Interviewer: The target is an HTH merR-type domain-containing protein from Bacillota, with this sequence: MESSSKDPVFSISVAARLVGTSIRVLRYYEEMGLITPYRTDGNTRLYSDHNIKKLKLVFLLQKEKEVNLSGIKIILGIIADQKMTDGKVKELLLKF

The starting design is a 64-residue minibinder: MTPAQKLFRKYKRRIKRKAKKEGLNDEEVKELAIVQFVKLFIKFQAEGYDNEEIAEQIKEVMKN

What does the site look like?

Designer: It is a largely helical, hydrophobic patch including the target's I74, I75, I78, I79, M84, L92, L93 and F96, bordered by polar residues such as N68, S70, Q82 and K88. The binder lays its second helix across it, with help from the third. Every structure and outcome we discuss is computed, not measured.

Interviewer: The first mutant has F37→Q and N64→Q in the binder. What happens?

Designer: F37, in helix 2, rests on the target's I78, while the terminal N64 has no lasting contact. The mutant ranks about level with the start, which remains the current lead. Q37 only grazes I78, so the ring seems dispensable here.

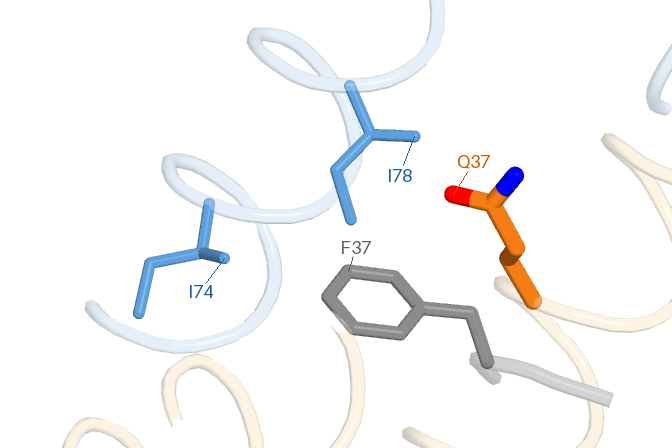
F37→Q beside the target's I74 and I78, with the old side chain gray, the new one orange and target residues blue. Only one of the repeated predictions is pictured each time, with dashes for its possible hydrogen bonds; the description keeps to bonds found in a majority of the models.

Interviewer: What about E31→D with K39→L?

Designer: In helix 2, E31 forms a salt bridge with the target's K88 and touches M84 and L92, while K39 lies against F96. The pair is predicted to bind more weakly, and no reliable pose emerges. The shorter aspartate may struggle to reach K88.

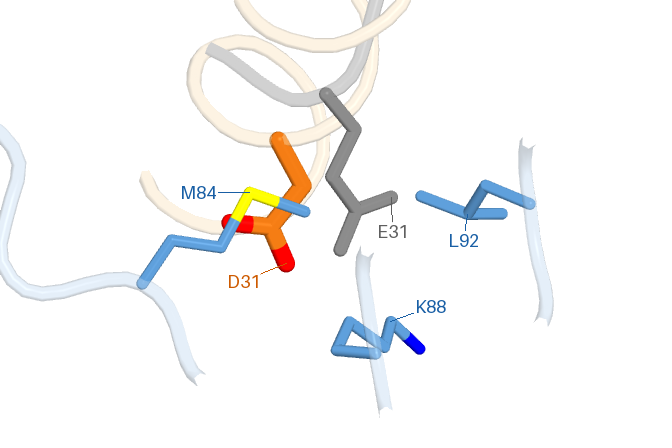
E31→D near the target's M84, K88 and L92.

Interviewer: And K39→I with N51→S?

Designer: K39 meets the target's F96, and N51, in helix 3, hydrogen-bonds to N68 and touches G71. This mutant comes out behind in the prediction, with its placement uncertain. Both mutants replacing K39 fall short, but neither isolates it.

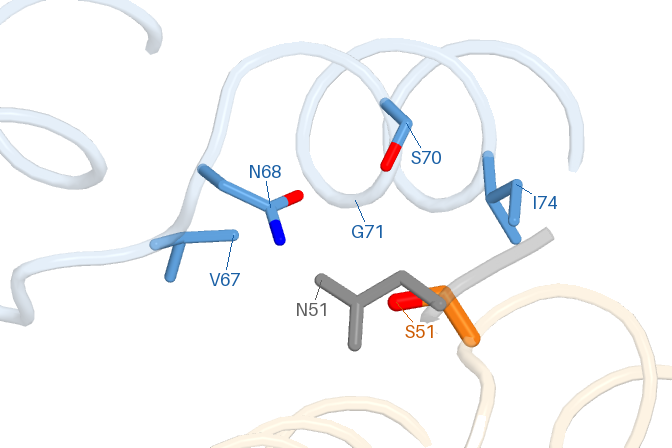
N51→S near the target's V67, N68, S70, G71 and I74.

Interviewer: How does F37→M with I42→L fare?

Designer: These helix 2 residues contact the target's I78 and V67, respectively. The mutant is inferior by the score and lacks a dependable pose. Since position 37 tolerates glutamine, I suspect the altered branching at 42.

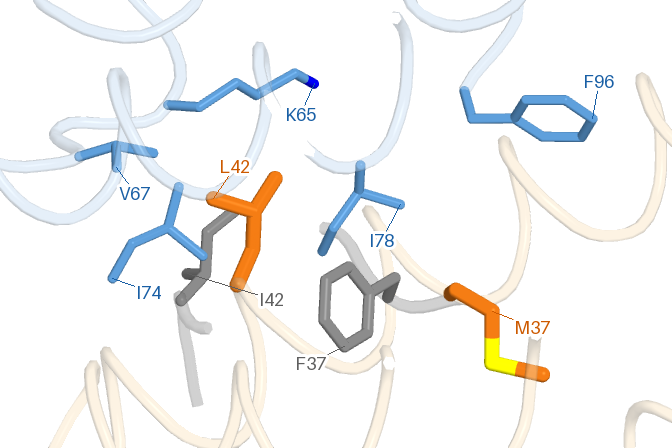
I42→L and F37→M with the target's K65, V67, I74, I78 and F96.

Interviewer: Suppose we take I34→F and D50→L.

Designer: I34, in helix 2, nestles against the target's I78, I79 and M84, and the loop residue D50 just brushes S70. The prediction is essentially unchanged, so the start stays. F34 reaches I75, I79, M84, V89 and L93, but L50 makes no lasting contact and F37 leaves I78. Gains and losses may cancel.

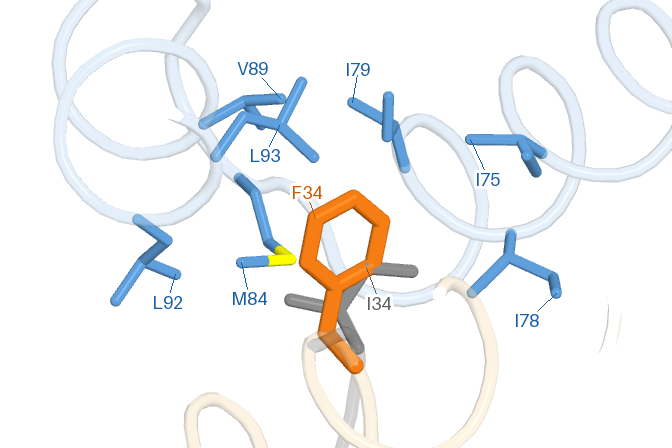
I34→F among the target's I75, I78, I79, M84, V89, L92 and L93.

Interviewer: What do A4→I and N51→D do?

Designer: A4, in helix 1, has no stable contact, while N51 meets the target's N68 and G71. This mutant ranks far higher and becomes the current lead, carrying both substitutions forward. D51 hydrogen-bonds to the target's S70, and both new side chains touch I74. Helix 1 joins in, with Q5 bonding to the G77 backbone and F8 meeting I78. That broader interface probably explains the gain, though either substitution could be responsible.

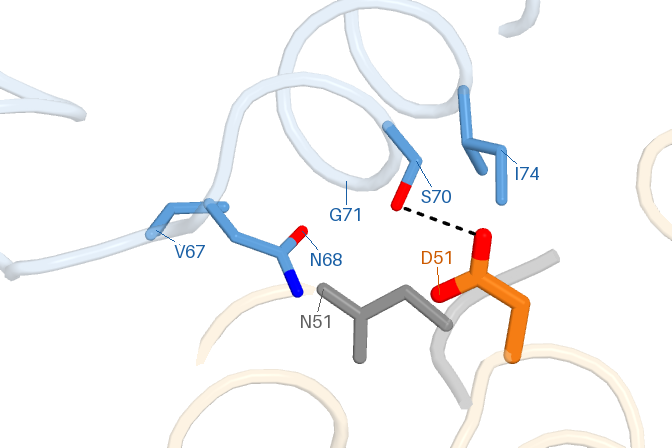
N51→D beside the target's V67, N68, S70, G71 and I74.

Interviewer: On that background, what about F8→L and K30→Y?

Designer: F8 covers the target's I78 and Q82. K30, in helix 2, hydrogen-bonds to the Q82 backbone and leans on M84. The mutant is predicted to bind far worse, with no trustworthy pose. Leucine offers less surface, and tyrosine may not reproduce the flexible lysine's bond.

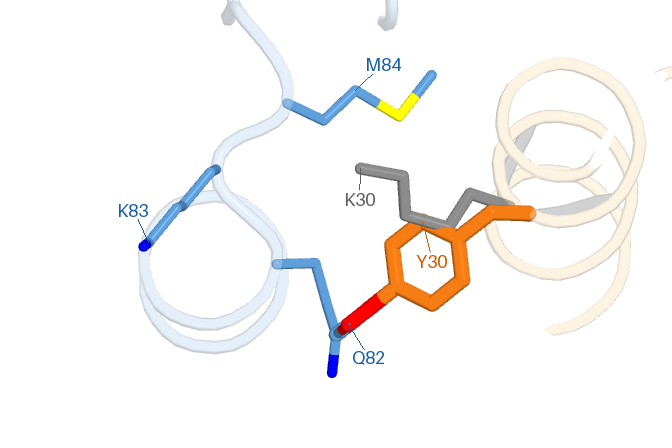
K30→Y near the target's Q82, K83 and M84.

Interviewer: And E31→I with D51→G?

Designer: In the current lead, E31 touches the target's L92, while D51 engages S70 and I74. The pair comes out far behind in the prediction and has no settled placement. Glycine removes the side chain that bonds to S70 and may loosen helix 3, though losing E31 could also matter.

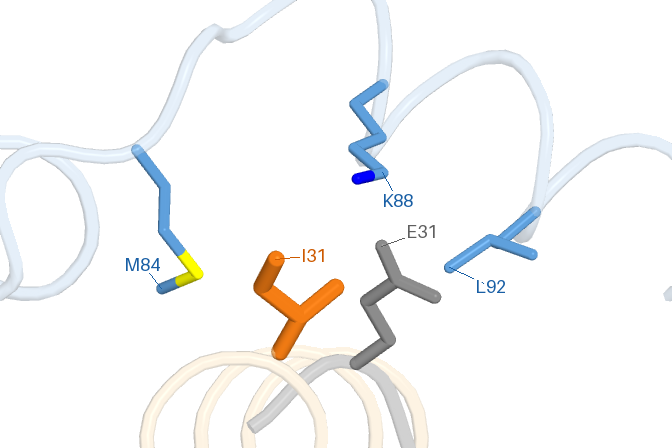
E31→I near the target's M84, K88 and L92.

Interviewer: What happens with D51→N and N64→Q?

Designer: D51 bonds to the target's S70, and N64 stays clear of the interface. The mutant ranks far lower. N51 bonds to both N68 and S70, yet I4 leaves I74, and Q5 loses G77 and D81. Because N64→Q looks harmless in the first mutant, I infer that aspartate matters. Its charge may suit the start of the target's helix, where backbone amides favor a nearby anion.

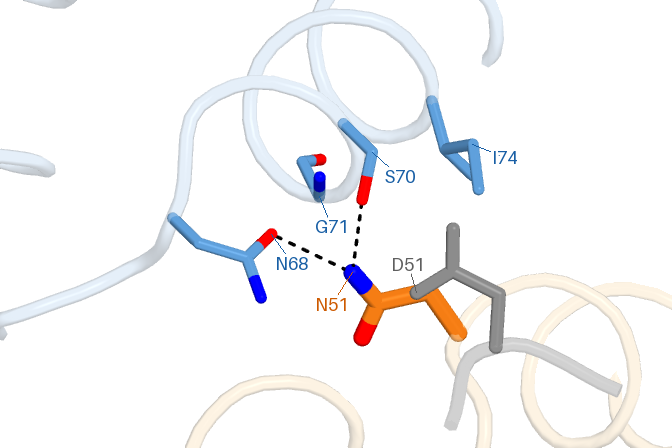
D51→N with the target's N68, S70, G71 and I74.

Interviewer: What if D51→N comes with R9→H instead?

Designer: R9, in helix 1, forms a salt bridge with the target's D81, and D51 meets S70 and I74. This version is predicted to bind more weakly than the current lead. H9 hydrogen-bonds to D81, while N51 keeps the aspartate's partners. Both asparagine mutants trail, again suggesting that charge counts, though the lost salt bridge may contribute here.

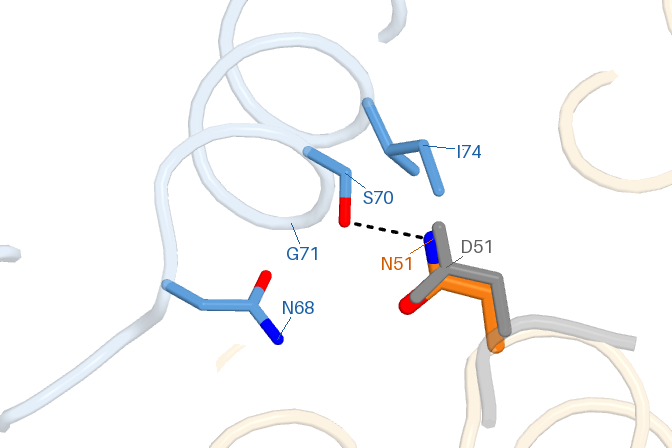
D51→N alongside the target's N68, S70, G71 and I74.

Interviewer: How about E31→Q and I34→P?

Designer: E31 lies on the target's L92, and I34 on I78 and M84. The mutant is far inferior by the score, and its pose is unresolved. Proline cannot donate a backbone hydrogen bond, so it probably distorts the main binding helix.

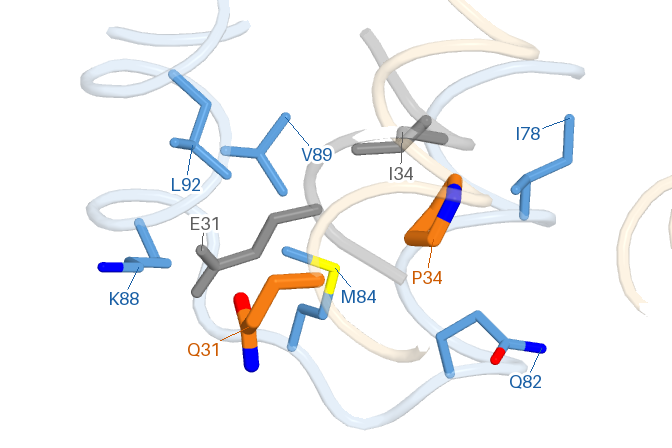
I34→P and E31→Q with the target's I78, Q82, M84, K88, V89 and L92.

Interviewer: And V35→L with F41→G?

Designer: Both are in helix 2, V35 against the target's L92 and F96, and F41 over G71 and I74. Predicted binding is far weaker, with no convincing pose. Removing the ring likely leaves a cavity and a floppier helix, which obscures any effect of leucine.

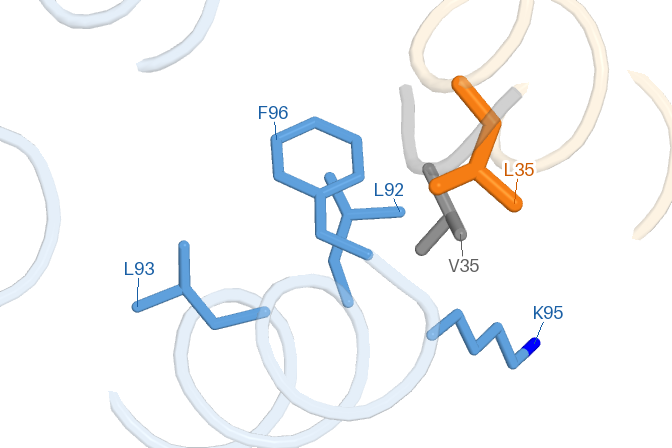
V35→L near the target's L92, L93, K95 and F96.

Interviewer: What comes of Q5→N and I42→Q?

Designer: Q5 bonds to the target's G77 backbone and touches I78 and D81, while I42 rests on K65 and V67. The mutant ranks lower. N5 keeps only D81, apparently too short for the backbone bond. Q42 gains a bond to the K65 backbone but gives up V67, and the binder's Q45 loses its bond to E66. The new bond seems not to repay those losses.

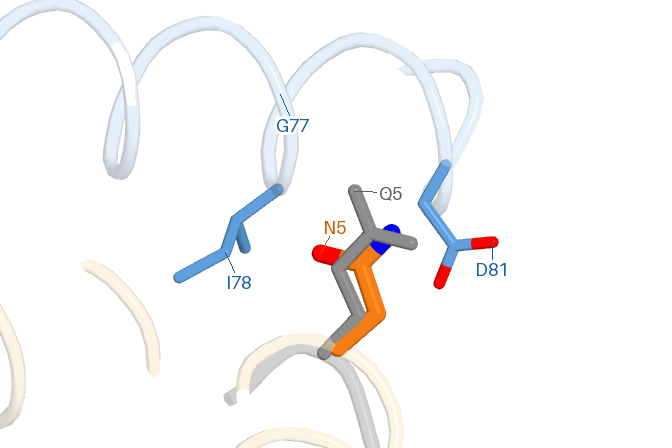
Q5→N beside the target's G77, I78 and D81.

Interviewer: Consider K30→W with D51→L.

Designer: K30 holds the target's Q82 and M84, and D51 holds S70 and I74. The pair is predicted to bind far worse, and no clear arrangement appears. Both substitutions replace a charged, hydrogen-bonding side chain with a hydrophobic one, which probably suits these polar edges poorly.

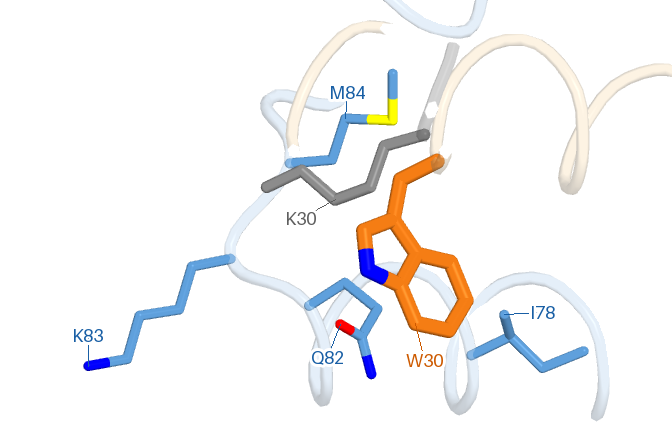
K30→W near the target's I78, Q82, K83 and M84.

Interviewer: What about A19→T and V38→I?

Designer: A19, in helix 1, makes no lasting target contact, and V38, in helix 2, sits on the target's I75 and L93. The mutant comes out far behind in the prediction. I38 keeps those partners and T19 stays off the target, but I4 loses I74, and Q5 loses G77 and D81. Extra bulk at 38 might shift the binder, or threonine might disturb helix 1. The contacts cannot say which.

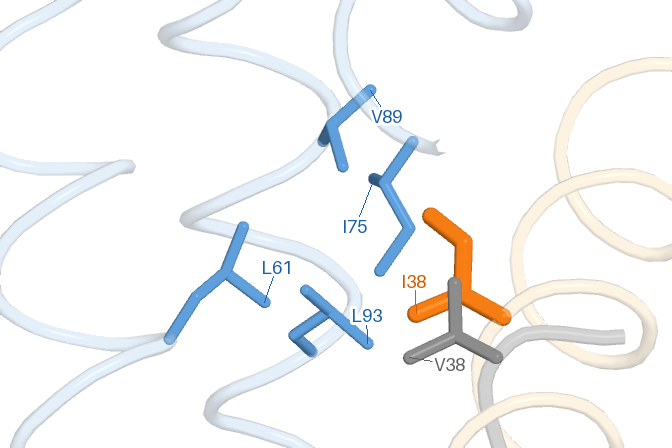
V38→I among the target's L61, I75, V89 and L93.

Interviewer: And E31→Q with Q45→P?

Designer: E31 touches the target's L92. Q45, late in helix 2, hydrogen-bonds to the E66 and N68 backbone and to the N68 side chain. The mutant ranks far lower, without a credible pose. Proline removes the amide that makes those bonds and likely strains the helix, so we learn little about Q31.

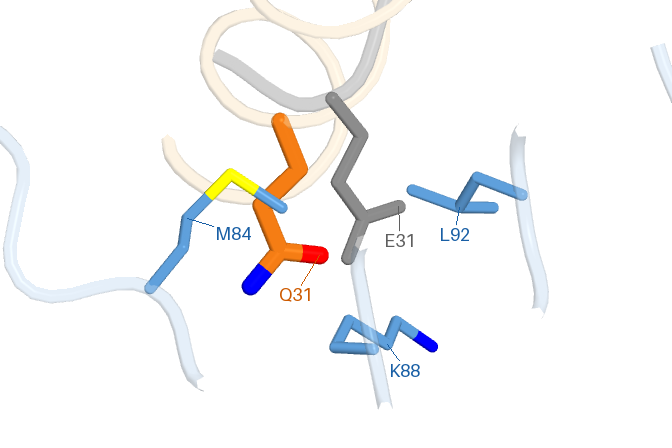
E31→Q near the target's M84, K88 and L92.

Interviewer: How does I4→A with I34→F do?

Designer: I4 contacts the target's I74, and I34 contacts I78 and M84. This mutant is predicted to bind more tightly and becomes the current lead, with both substitutions kept. A4 still touches I74, so isoleucine appears unnecessary. F34 spreads across I75, I78, I79, M84 and V89, and E31 regains its salt bridge with K88. The ring probably fills this hollow better. Its earlier neutral showing comes with L50 and without D51, so the benefit may depend on context.

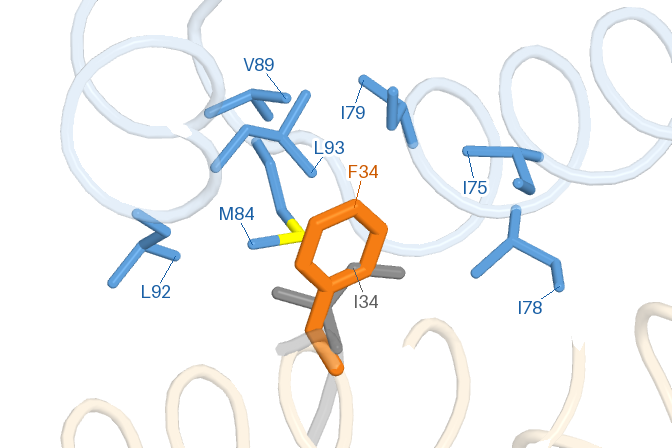
I34→F surrounded by the target's I75, I78, I79, M84, V89, L92 and L93.

Interviewer: What happens with F37→I and I42→T?

Designer: F37 rests on the target's I78, and I42 on K65 and V67. The mutant is far inferior by the score. I37 hardly reaches I78, T42 only skims K65 and E66, and the binder's A4 and Q5 lose I74 and G77. The smaller, more polar threonine probably covers its patch poorly, though F37 may matter more with helix 1 engaged.

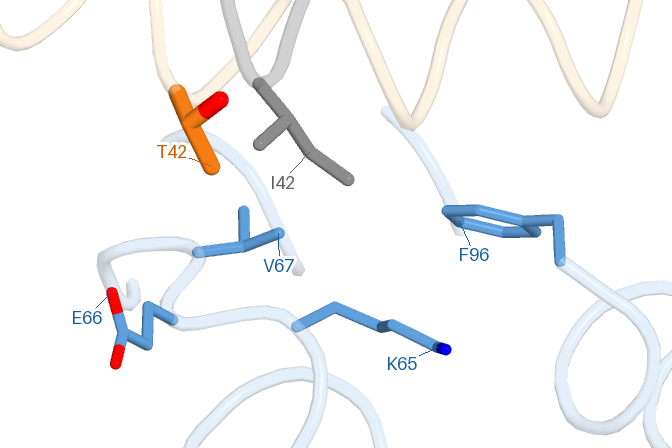
I42→T beside the target's K65, E66, V67 and F96.

Interviewer: Which design is best overall?

Designer: The one with I34→F and N51→D relative to the start. It ranks far higher than the starting design and has a confidently predicted interface. Its sequence is: MTPAQKLFRKYKRRIKRKAKKEGLNDEEVKELAFVQFVKLFIKFQAEGYDDEEIAEQIKEVMKN

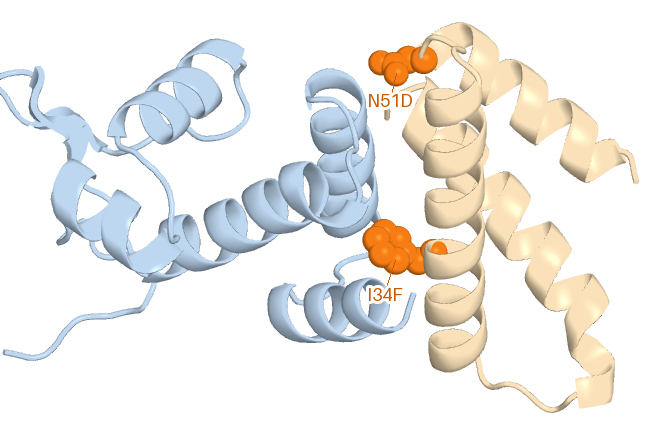
The whole final complex, with the target pale blue, the binder pale orange and the side chains that differ from the start as orange spheres.

Interviewer: So what does this target want from a binder?

Designer: The predictions favor an unbroken helix 2 with a hydrophobic face. That means an aromatic ring at 34 for the hollow around the target's I75, I79 and M84, compact valines at 35 and 38, phenylalanine at 41 over I74, and isoleucine at 42 against V67.

Around that core they favor polar partners: aspartate at 51 for the target's S70, glutamine at 45 for the E66 to N68 loop, lysine at 30 for Q82 and glutamate at 31 for K88. Helix 1 widens the interface with glutamine at 5 for the G77 backbone, phenylalanine at 8 for I78 and arginine at 9 for D81, while alanine suffices at 4.

They disfavor proline or glycine in the binding helices, aromatics at 30, polar residues at 42 and loss of the charge at 51. Since the substitutions all come in pairs, these preferences are inferences, with the aspartate at 51 the best supported.